Target, arsenate reductase from Flavobacteriales (possibly one domain of the protein): MVNTVFYIKTCDTSRKIIKDFGLIHGFNLREVKSKQITEGELEELAQMAGSFEALFSRRSRAFTQKNLKGQKLTESQLKALILEEYTFLKRPVVVHNNQIFIGSSSKEKEKLSAALKA

Starting binder, a nanobody of 126 residues: QVQLQESGGGLVMTGGSLRLSCAVSGRSLSSYSMAWFRQAPGKEREFVSGMGESGLLTYSADSVKDRFTISRDKTKNTVYLQMNSLKPEDTAVYYCAATKSAYRSELYKPEEYDYWGQGTQVTVSS

The two are predicted to dock like this:
């Protein structure tokens, strides 16, 4: 996968990371609301992340509204849910030199900063 | 390929309930997004309710979302439409449809569905 940022245009957190880390340059900016993530893209991300669970957001309004709390979801179900509903993908997802960085925690941002300097 | 066969239609009084079934053969229903559409005489086929491939996400037209519930039984390879509080405007031929598409924004569109049943008539009298 080329260097890519998976994000939603209306997500302030993702936009701030793109700006703060200068990701507009040298990255493919992949907006997933207007063009949903493909199965191939998602499988590559999961291979880098180690699981679909690592990519799955339980904070989505859809997660609460569909009463998914308390259900044990298999990897296959998590994959299907992300493909069906874009808000289940954690954001942003940054791919740099086949390394993956997921979300906006301080620890993850530190890892991304270090990777960009190497 | 997949084949779809609806059943459970009929005549029902206003305020009544009816349960439609869509038997899926040839392939597992778990490989498809499934939907119910309906067509009244002289009208275009319209989306009623749908279910994503996972079986965990469902969608309904605003006109039916509080009255109709889509579900499935993987053991019987069958999709259901539970219709409650039926009204005369619910009178139509109801069709079951299937597609491999996962794109939620397109699942309201009949042209996104590759496989269709022959339909079952629902008639709601006053």
């Amino acid at each position: 996968m080329v260097n890519t940022v998976f994000y939603i245009k209306t997500c302030d957190t993702s936009r701030k990371i793109i700006k703060d880390f200068g990701l507009i340059h040298g990255f493919n900016l992949r907006e997933v609301k207007s063009k949903q993530i493909t199965e191939g893209e998602l499988e590559e991300l999961a291979q880098m992340a180690g699981s679909f669970e690592a990519l799955f957001s339980r904070r989505s309004r859809a997660f609460t509204q569909k009463n998914l709390k308390g259900q044990k979801l298999t990897e296959s179900q998590l994959k299907a849910l992300i493909l069906e509903e874009y808000t289940f993908l954690k954001r942003p997802v940054v791919v740099h030199n086949n390394q993956i960085f997921i979300g906006s925690s301080s620890k993850e941002k530190e890892k991304l900063s270090a990777a960009l300097k190497a | 390929q997949v084949q779809l066969q609806e059943s459970g239609g009929g005549l029902v009084m206003t305020g009544g309930s009816l349960r439609l079934s869509c038997a899926v053969s040839g392939r597992s229903l778990s490989s498809y997004s499934m939907a119910w559409f309906r067509q009244a005489p002289g009208k275009e086929r319209e989306f009623v309710s749908g279910m994503g491939e996972s079986g965990l996400l469902t969608y309904s037209a605003d006109s039916v979302k509080d009255r109709f519930t889509i579900s499935r039984d993987k053991t019987k390879n069958t999709v259901y439409l539970q219709m409650n509080s039926l009204k005369p405007e619910d009178t139509a031929v109801y069709y079951c449809a299937a597609t491999k598409s996962a794109y939620r924004s397109e699942l309201y569109k009949p042209e996104e569905y590759d496989y269709w049943g022959q339909g079952t008539q629902v008639t709601v009298s006053s």

The site on the target is mostly helical. Glu39, Lys66, Gln77, Ala80, Leu81, Leu83, Glu84 and Phe88 lie in helices, while Gln36, Ile37, Thr38 and Glu85 lie in loops, so the surface mixes hydrophobic side chains with polar and acidic ones. Residues are numbered sequentially along each chain, not by an antibody scheme. All structures here are computed, and each change in binding is a prediction of interface quality rather than a measurement. Every round alters the running best and is compared with it. At the outset that is the starting nanobody, which cannot be placed on the target with confidence.

Round 1 is p.Ala102Ser, adding a hydroxyl in CDR3, where the alanine has no contacts that can be trusted. The modelled interface is essentially unchanged, and the swap is not kept. Ser102 does rest against the target's Leu83, but that contact apparently brings too little to lift the design.

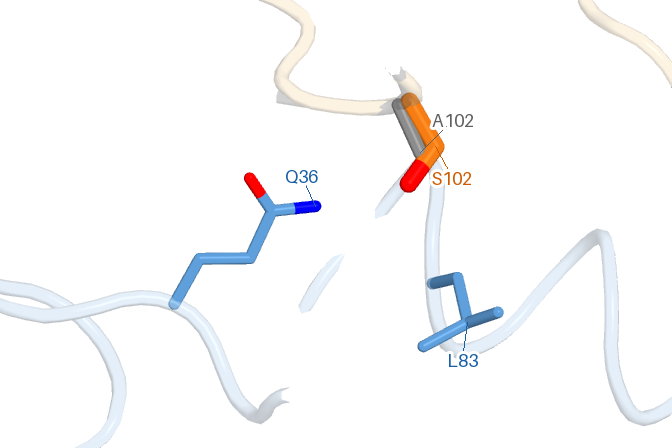
Close-up of p.Ala102Ser near the target's Gln36 and Leu83, with the old side chain in gray, the new one in orange and target residues in blue. Dashes in these pictures mark polar contacts in a single prediction; the text goes by what most predictions agree on, which may be fewer bonds.

Round 2 moves to CDR2 with p.Leu56Phe, exchanging a leucine of unknown contacts for an aromatic ring. The modelled interface deteriorates. The variant's position on the target is as uncertain as its parent's, so there are no contacts to explain the loss.

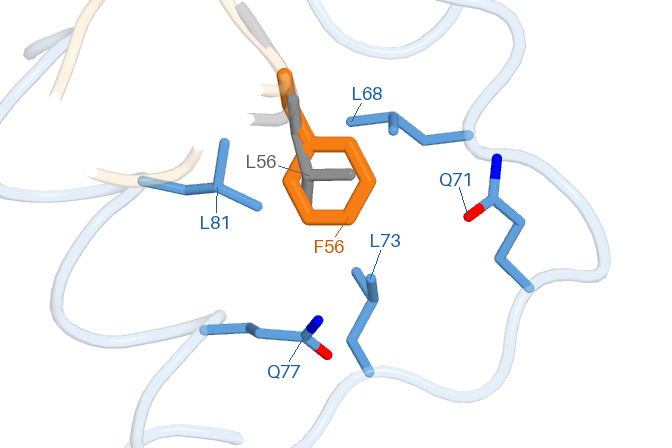
The p.Leu56Phe swap, with the target's Leu68, Gln77 and Leu81.

Round 3 gives the same leucine an unbranched, more flexible replacement, p.Leu56Met. Here too the modelled interface deteriorates, and the placement stays unreliable. Since both alternatives are hydrophobic, shape may count for something at position 56, though there is no dependable structure to confirm it.

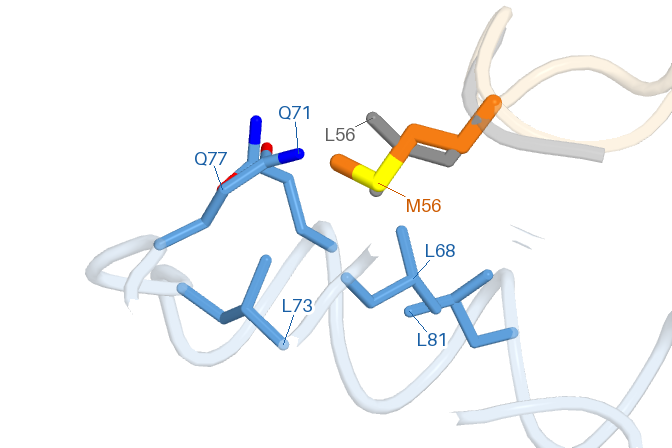
The p.Leu56Met swap, shown with Leu68, Gln77 and Leu81 of the target.

In round 4, p.Leu57Asn puts an amide in place of the next CDR2 leucine, whose partners are likewise unknown at this stage. The result is a deterioration of the modelled interface, still without a credible docking. Losing hydrophobic surface is a possible cause, but no contact shows it.

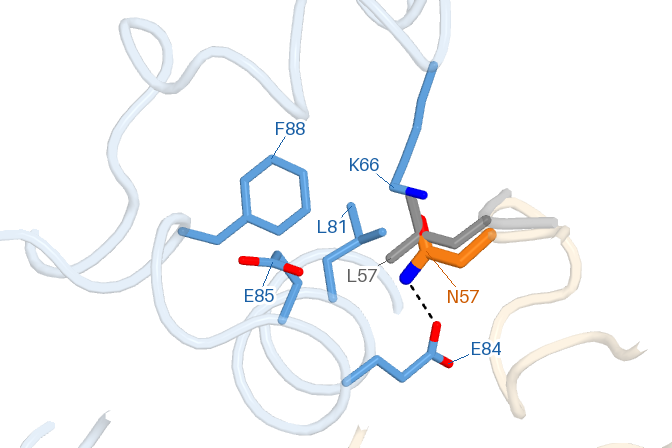
Close-up of p.Leu57Asn beside the target's Lys66, Leu81, Glu84 and Phe88.

Round 5 tries p.Thr58Trp, a large indole in place of a small CDR2 side chain with no established contacts. The modelled interface deteriorates and the starting design remains the running best. The variant is not reliably positioned, which leaves the reason open.

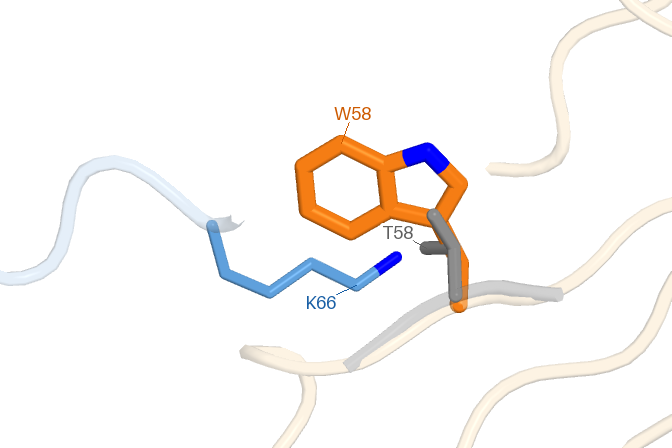
The p.Thr58Trp swap and the target's Lys66.

Round 6 returns to the CDR3 alanine, still without known partners, for p.Ala102Pro. The modelled interface improves greatly, and this design becomes the running best. The nanobody now has a defined position, with Pro102 lying against the target's Leu83. Serine reached the same leucine without benefit, so touching it is unlikely to be the whole explanation. Proline offers a compact nonpolar ring and restricts backbone rotation, and it may hold CDR3 in a shape that suits the site.

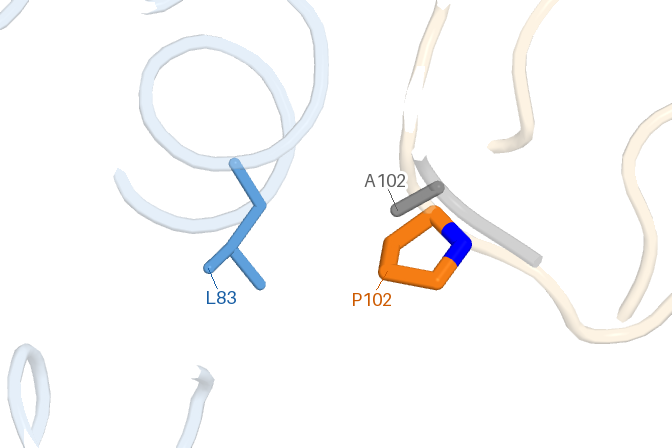
Close-up of p.Ala102Pro with Leu83 of the target.

Round 7, built on the Pro102 design, is p.Ser54Lys. This CDR2 serine only grazes the target's Ala80, Leu81 and Glu84. The modelled interface deteriorates sharply. The variant loses its defined position, although a lysine might seem a good partner for the nearby glutamate. A lightly touching residue can still sit in a confined space, and lysine may be too long for this one.

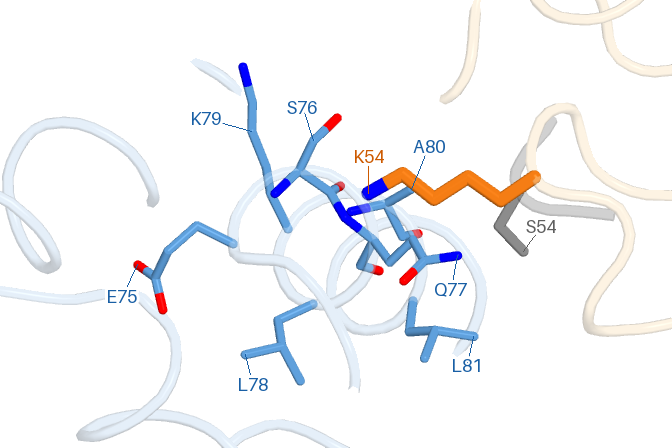
The p.Ser54Lys variant laid onto the earlier design's pose, near the target's Gln77, Ala80 and Leu81.

Round 8 is p.Tyr103Asn in CDR3. The tyrosine lies against the target's Gln36 and Leu83 and hydrogen bonds to the backbone of its Ile37. A large deterioration of the modelled interface follows, and the docking becomes uncertain. Asparagine can form hydrogen bonds, but it probably lacks both the reach to make this one and the broad face needed to cover the leucine.

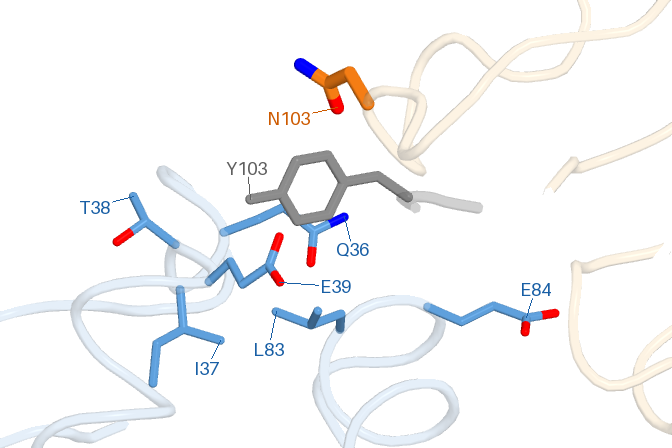
The p.Tyr103Asn variant overlaid on the earlier pose, with the target's Gln36, Ile37 and Leu83.

Round 9, p.Tyr103His, offers a smaller aromatic ring for the same contacts with the target's Gln36, Ile37 and Leu83. Again the modelled interface deteriorates steeply, leaving no trustworthy placement. Histidine is shorter and more polar than tyrosine. Taken with asparagine, it suggests that the position needs the full ring, with a hydroxyl at its tip to reach the target's backbone.

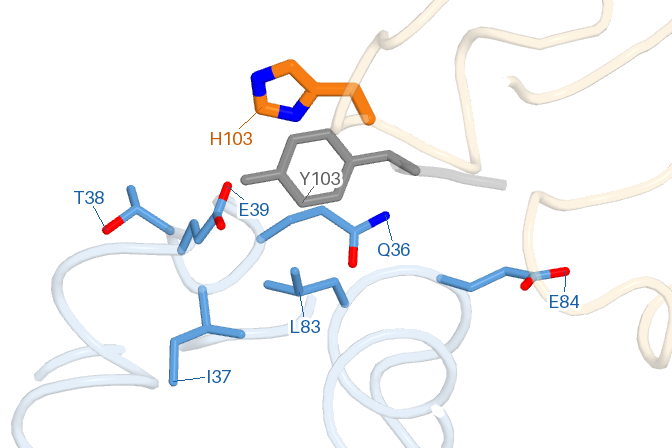
The p.Tyr103His variant on the earlier design's pose, beside Gln36, Ile37 and Leu83 of the target.

Round 10 makes p.Tyr59Lys in CDR2, where the tyrosine both leans on the target's Glu84 and hydrogen bonds to it. The modelled interface deteriorates by a wide margin. No new contacts can be assigned with confidence. Lysine could in principle pair with the carboxylate, but its flexible chain seems a poor substitute for a rigid ring that supplies packing and a hydrogen bond together.

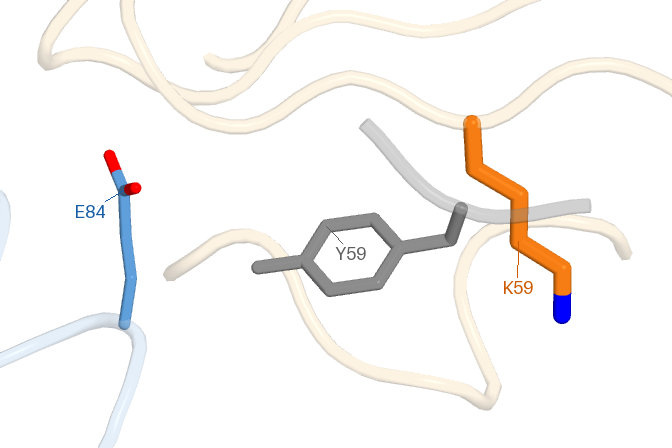
Close-up of p.Tyr59Lys and the target's Glu84.

Round 11 is p.Leu57Phe. In the running best, this CDR2 leucine nestles against the target's Lys66, Leu81 and Glu84. With the swap the modelled interface deteriorates heavily, and the nanobody no longer settles in a clear position. Hydrophobicity is preserved, so the likelier problem is fitting a larger, flat ring where a branched aliphatic side chain sat.

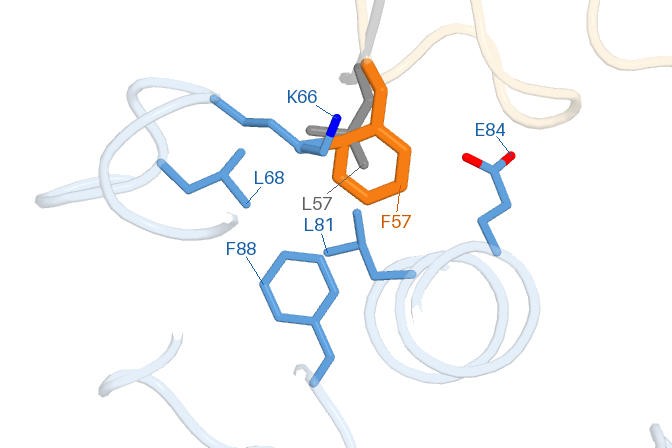
The p.Leu57Phe swap among the target's Lys66, Leu81, Glu84 and Phe88.

In round 12, p.Pro102Asn replaces the proline that rests on the target's Leu83. The modelled interface deteriorates, though less drastically. Asn102 touches both Leu83 and Glu84 of the target, and the CDR2 contacts rearrange. The backbones of the binder's Glu53 and Ser54 gain hydrogen bonds to the target's Glu84, and Ser54 meets its Leu81. Meanwhile, the binder's Leu56 leaves the target's Gln77, and the binder's Tyr59 loses its packing and hydrogen bond with Glu84. The gains apparently do not repay these losses and the removal of proline's backbone restraint.

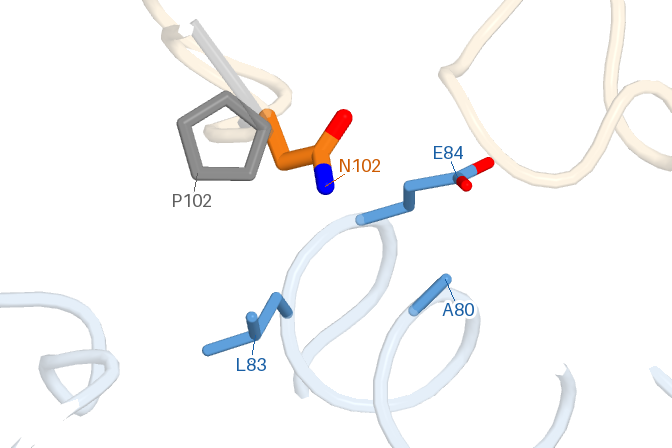
Close-up of p.Pro102Asn with the target's Ala80, Leu83 and Glu84.

Round 13 tries p.Pro102Ile, presenting a larger hydrophobic side chain where proline meets the target's Leu83. The deterioration in the modelled interface is severe, and the placement becomes unreliable. Alanine, serine, asparagine and isoleucine have all fallen short of proline, which points to its ring geometry more than to size or hydrophobicity alone.

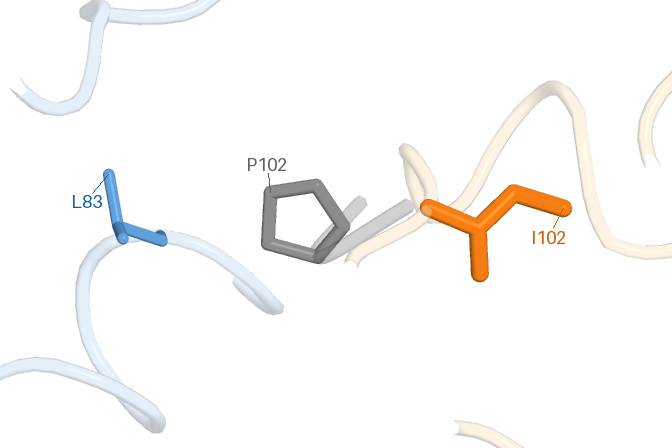
The p.Pro102Ile variant superposed on the earlier pose, with the target's Leu83.

Round 14, p.Ser54Asp, puts a short acid at the CDR2 serine that skims the target's Ala80, Leu81 and Glu84. The modelled interface deteriorates strongly, with no dependable docking left. Repulsion from Glu84 could contribute, but the oppositely charged lysine also fared badly. The simplest reading of both is that this spot wants a small, uncharged residue.

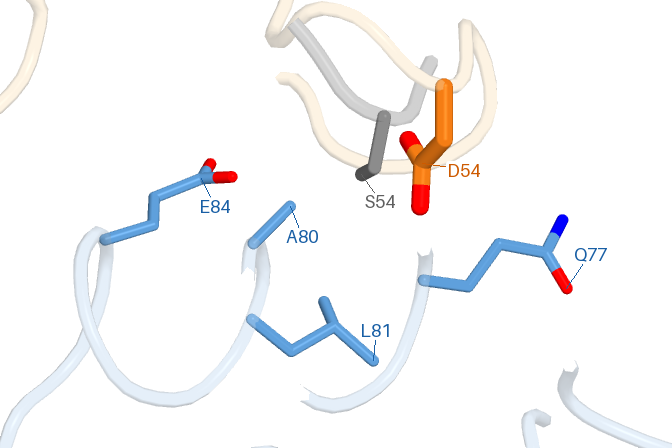
The p.Ser54Asp variant laid onto the earlier pose, near Ala80, Leu81 and Glu84 of the target.

Round 15 is p.Leu57Glu, at the leucine bordered by the target's Lys66, Leu81 and Glu84. Once more the modelled interface deteriorates greatly, and the variant cannot be positioned with confidence. Any attraction to Lys66 is presumably outweighed by placing a carboxylate beside a leucine and another acid. With the asparagine and phenylalanine results, this suggests that position 57 needs both nonpolar character and a leucine-like shape.

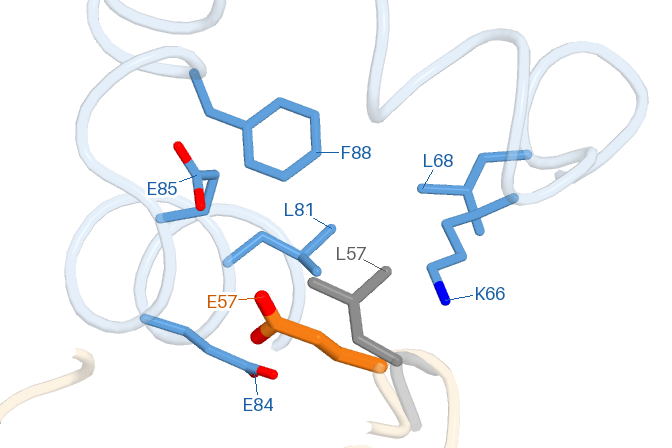
The p.Leu57Glu variant overlaid on the earlier pose, with the target's Lys66, Leu81, Glu84 and Glu85.

Round 16 makes p.Ser105Gly in CDR3, where the serine hydrogen bonds to the target's Gln36. The modelled interface suffers a large deterioration, and its geometry becomes uncertain. Glycine removes the hydroxyl and also loosens the backbone. Either could matter, and this swap cannot separate them.

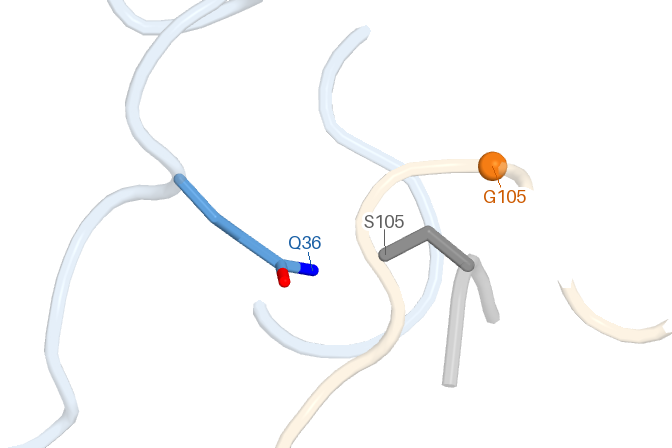
Close-up of p.Ser105Gly with the target's Gln36.

Round 17 reverses a charge in CDR2 with p.Glu53Arg. The binder's glutamate makes only glancing contact with the target's Glu84. The modelled interface improves, and Arg53 joins Pro102 in the running best. The arginine forms a salt bridge with the target's Glu39. The gain may come from that pairing, from removing a negative charge near an acidic surface, or from both.

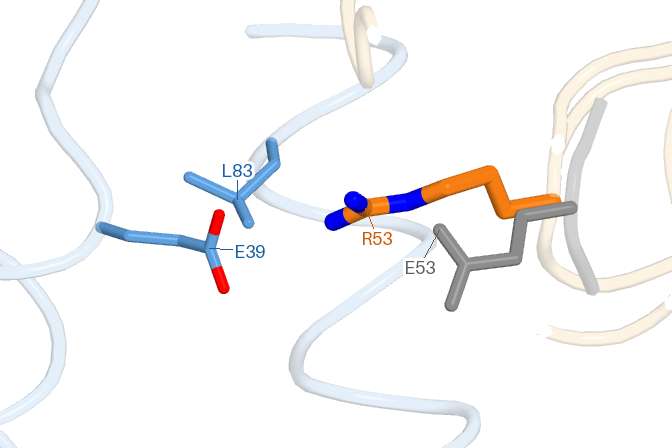
The p.Glu53Arg swap, with Glu39 and Leu83 of the target.

Round 18, p.Gly52Leu, adds a side chain to a CDR2 glycine that just brushes the target's Glu84. The modelled interface improves and the swap is carried forward. Leu52 lies against Glu84, which also gains hydrogen bonds from the binder's Arg53 backbone and from the backbone and side chain of its Ser54. In exchange, the binder's Arg53 loses its salt bridge to the target's Glu39, its Leu56 leaves the target's Leu68, and its Leu57 leaves Glu84. The leucine probably fills spare room and settles the loop around the glutamate. Since the design improves while losing the salt bridge, that pairing appears dispensable.

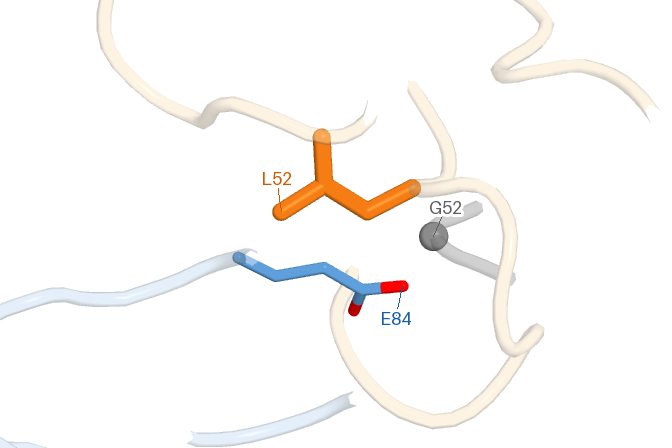
Close-up of p.Gly52Leu beside the target's Glu84.

The best design overall carries p.Gly52Leu+p.Glu53Arg+p.Ala102Pro. Its modelled interface is greatly improved over the start and is predicted with confidence.

Final sequence: QVQLQESGGGLVMTGGSLRLSCAVSGRSLSSYSMAWFRQAPGKEREFVSGMLRSGLLTYSADSVKDRFTISRDKTKNTVYLQMNSLKPEDTAVYYCAATKSPYRSELYKPEEYDYWGQGTQVTVSS

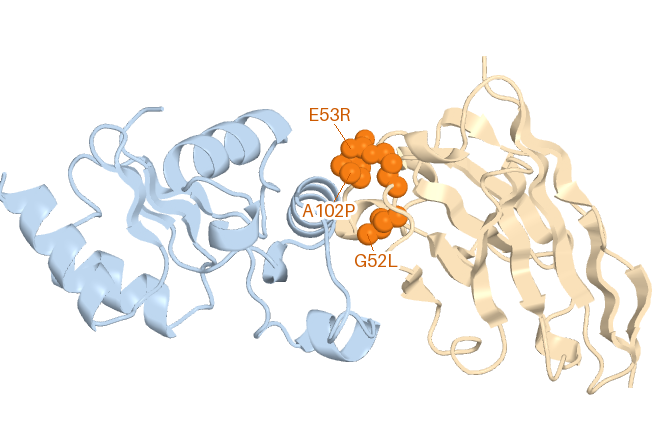
The whole final complex, with the target in pale blue, the binder in pale orange and the side chains that differ from the start as orange spheres.

The predictions favor a binder that closes on the target's Leu83 and Glu84 with both CDR2 and CDR3. In CDR3 they favor proline at 102 against Leu83, tyrosine at 103 covering Gln36 and Leu83 while bonding to the Ile37 backbone, and serine at 105 bonding to Gln36. The binder's Arg104, never varied, makes a backbone hydrogen bond with the target's Glu84 and a salt bridge with its Glu85.

In CDR2, the predictions favor leucine at 52, arginine over glutamate at 53 and a small, neutral serine at 54, all gathered around the target's Glu84. Leucines at 56 and 57 cover the target's Leu81, with the first also reaching Gln77 and the second Lys66 and Phe88. The backbone of the binder's Thr58 bonds to the target's Lys66, and in the final model the binder's Tyr59 lies against Lys66 and bonds to Glu85.

The changes predicted to weaken the interface are replacing Pro102 or either tyrosine, putting a charge at 54, putting a polar or aromatic residue at 57, and reducing 105 to glycine. Phenylalanine or methionine at 56 and tryptophan at 58 are also disfavored, though they were tried only before the nanobody had a defined position. Despite the site's acidity, lysine at 54 or 59 is no shortcut: the predictions favor fit and loop shape first, with positive charge only where there seems to be room for it.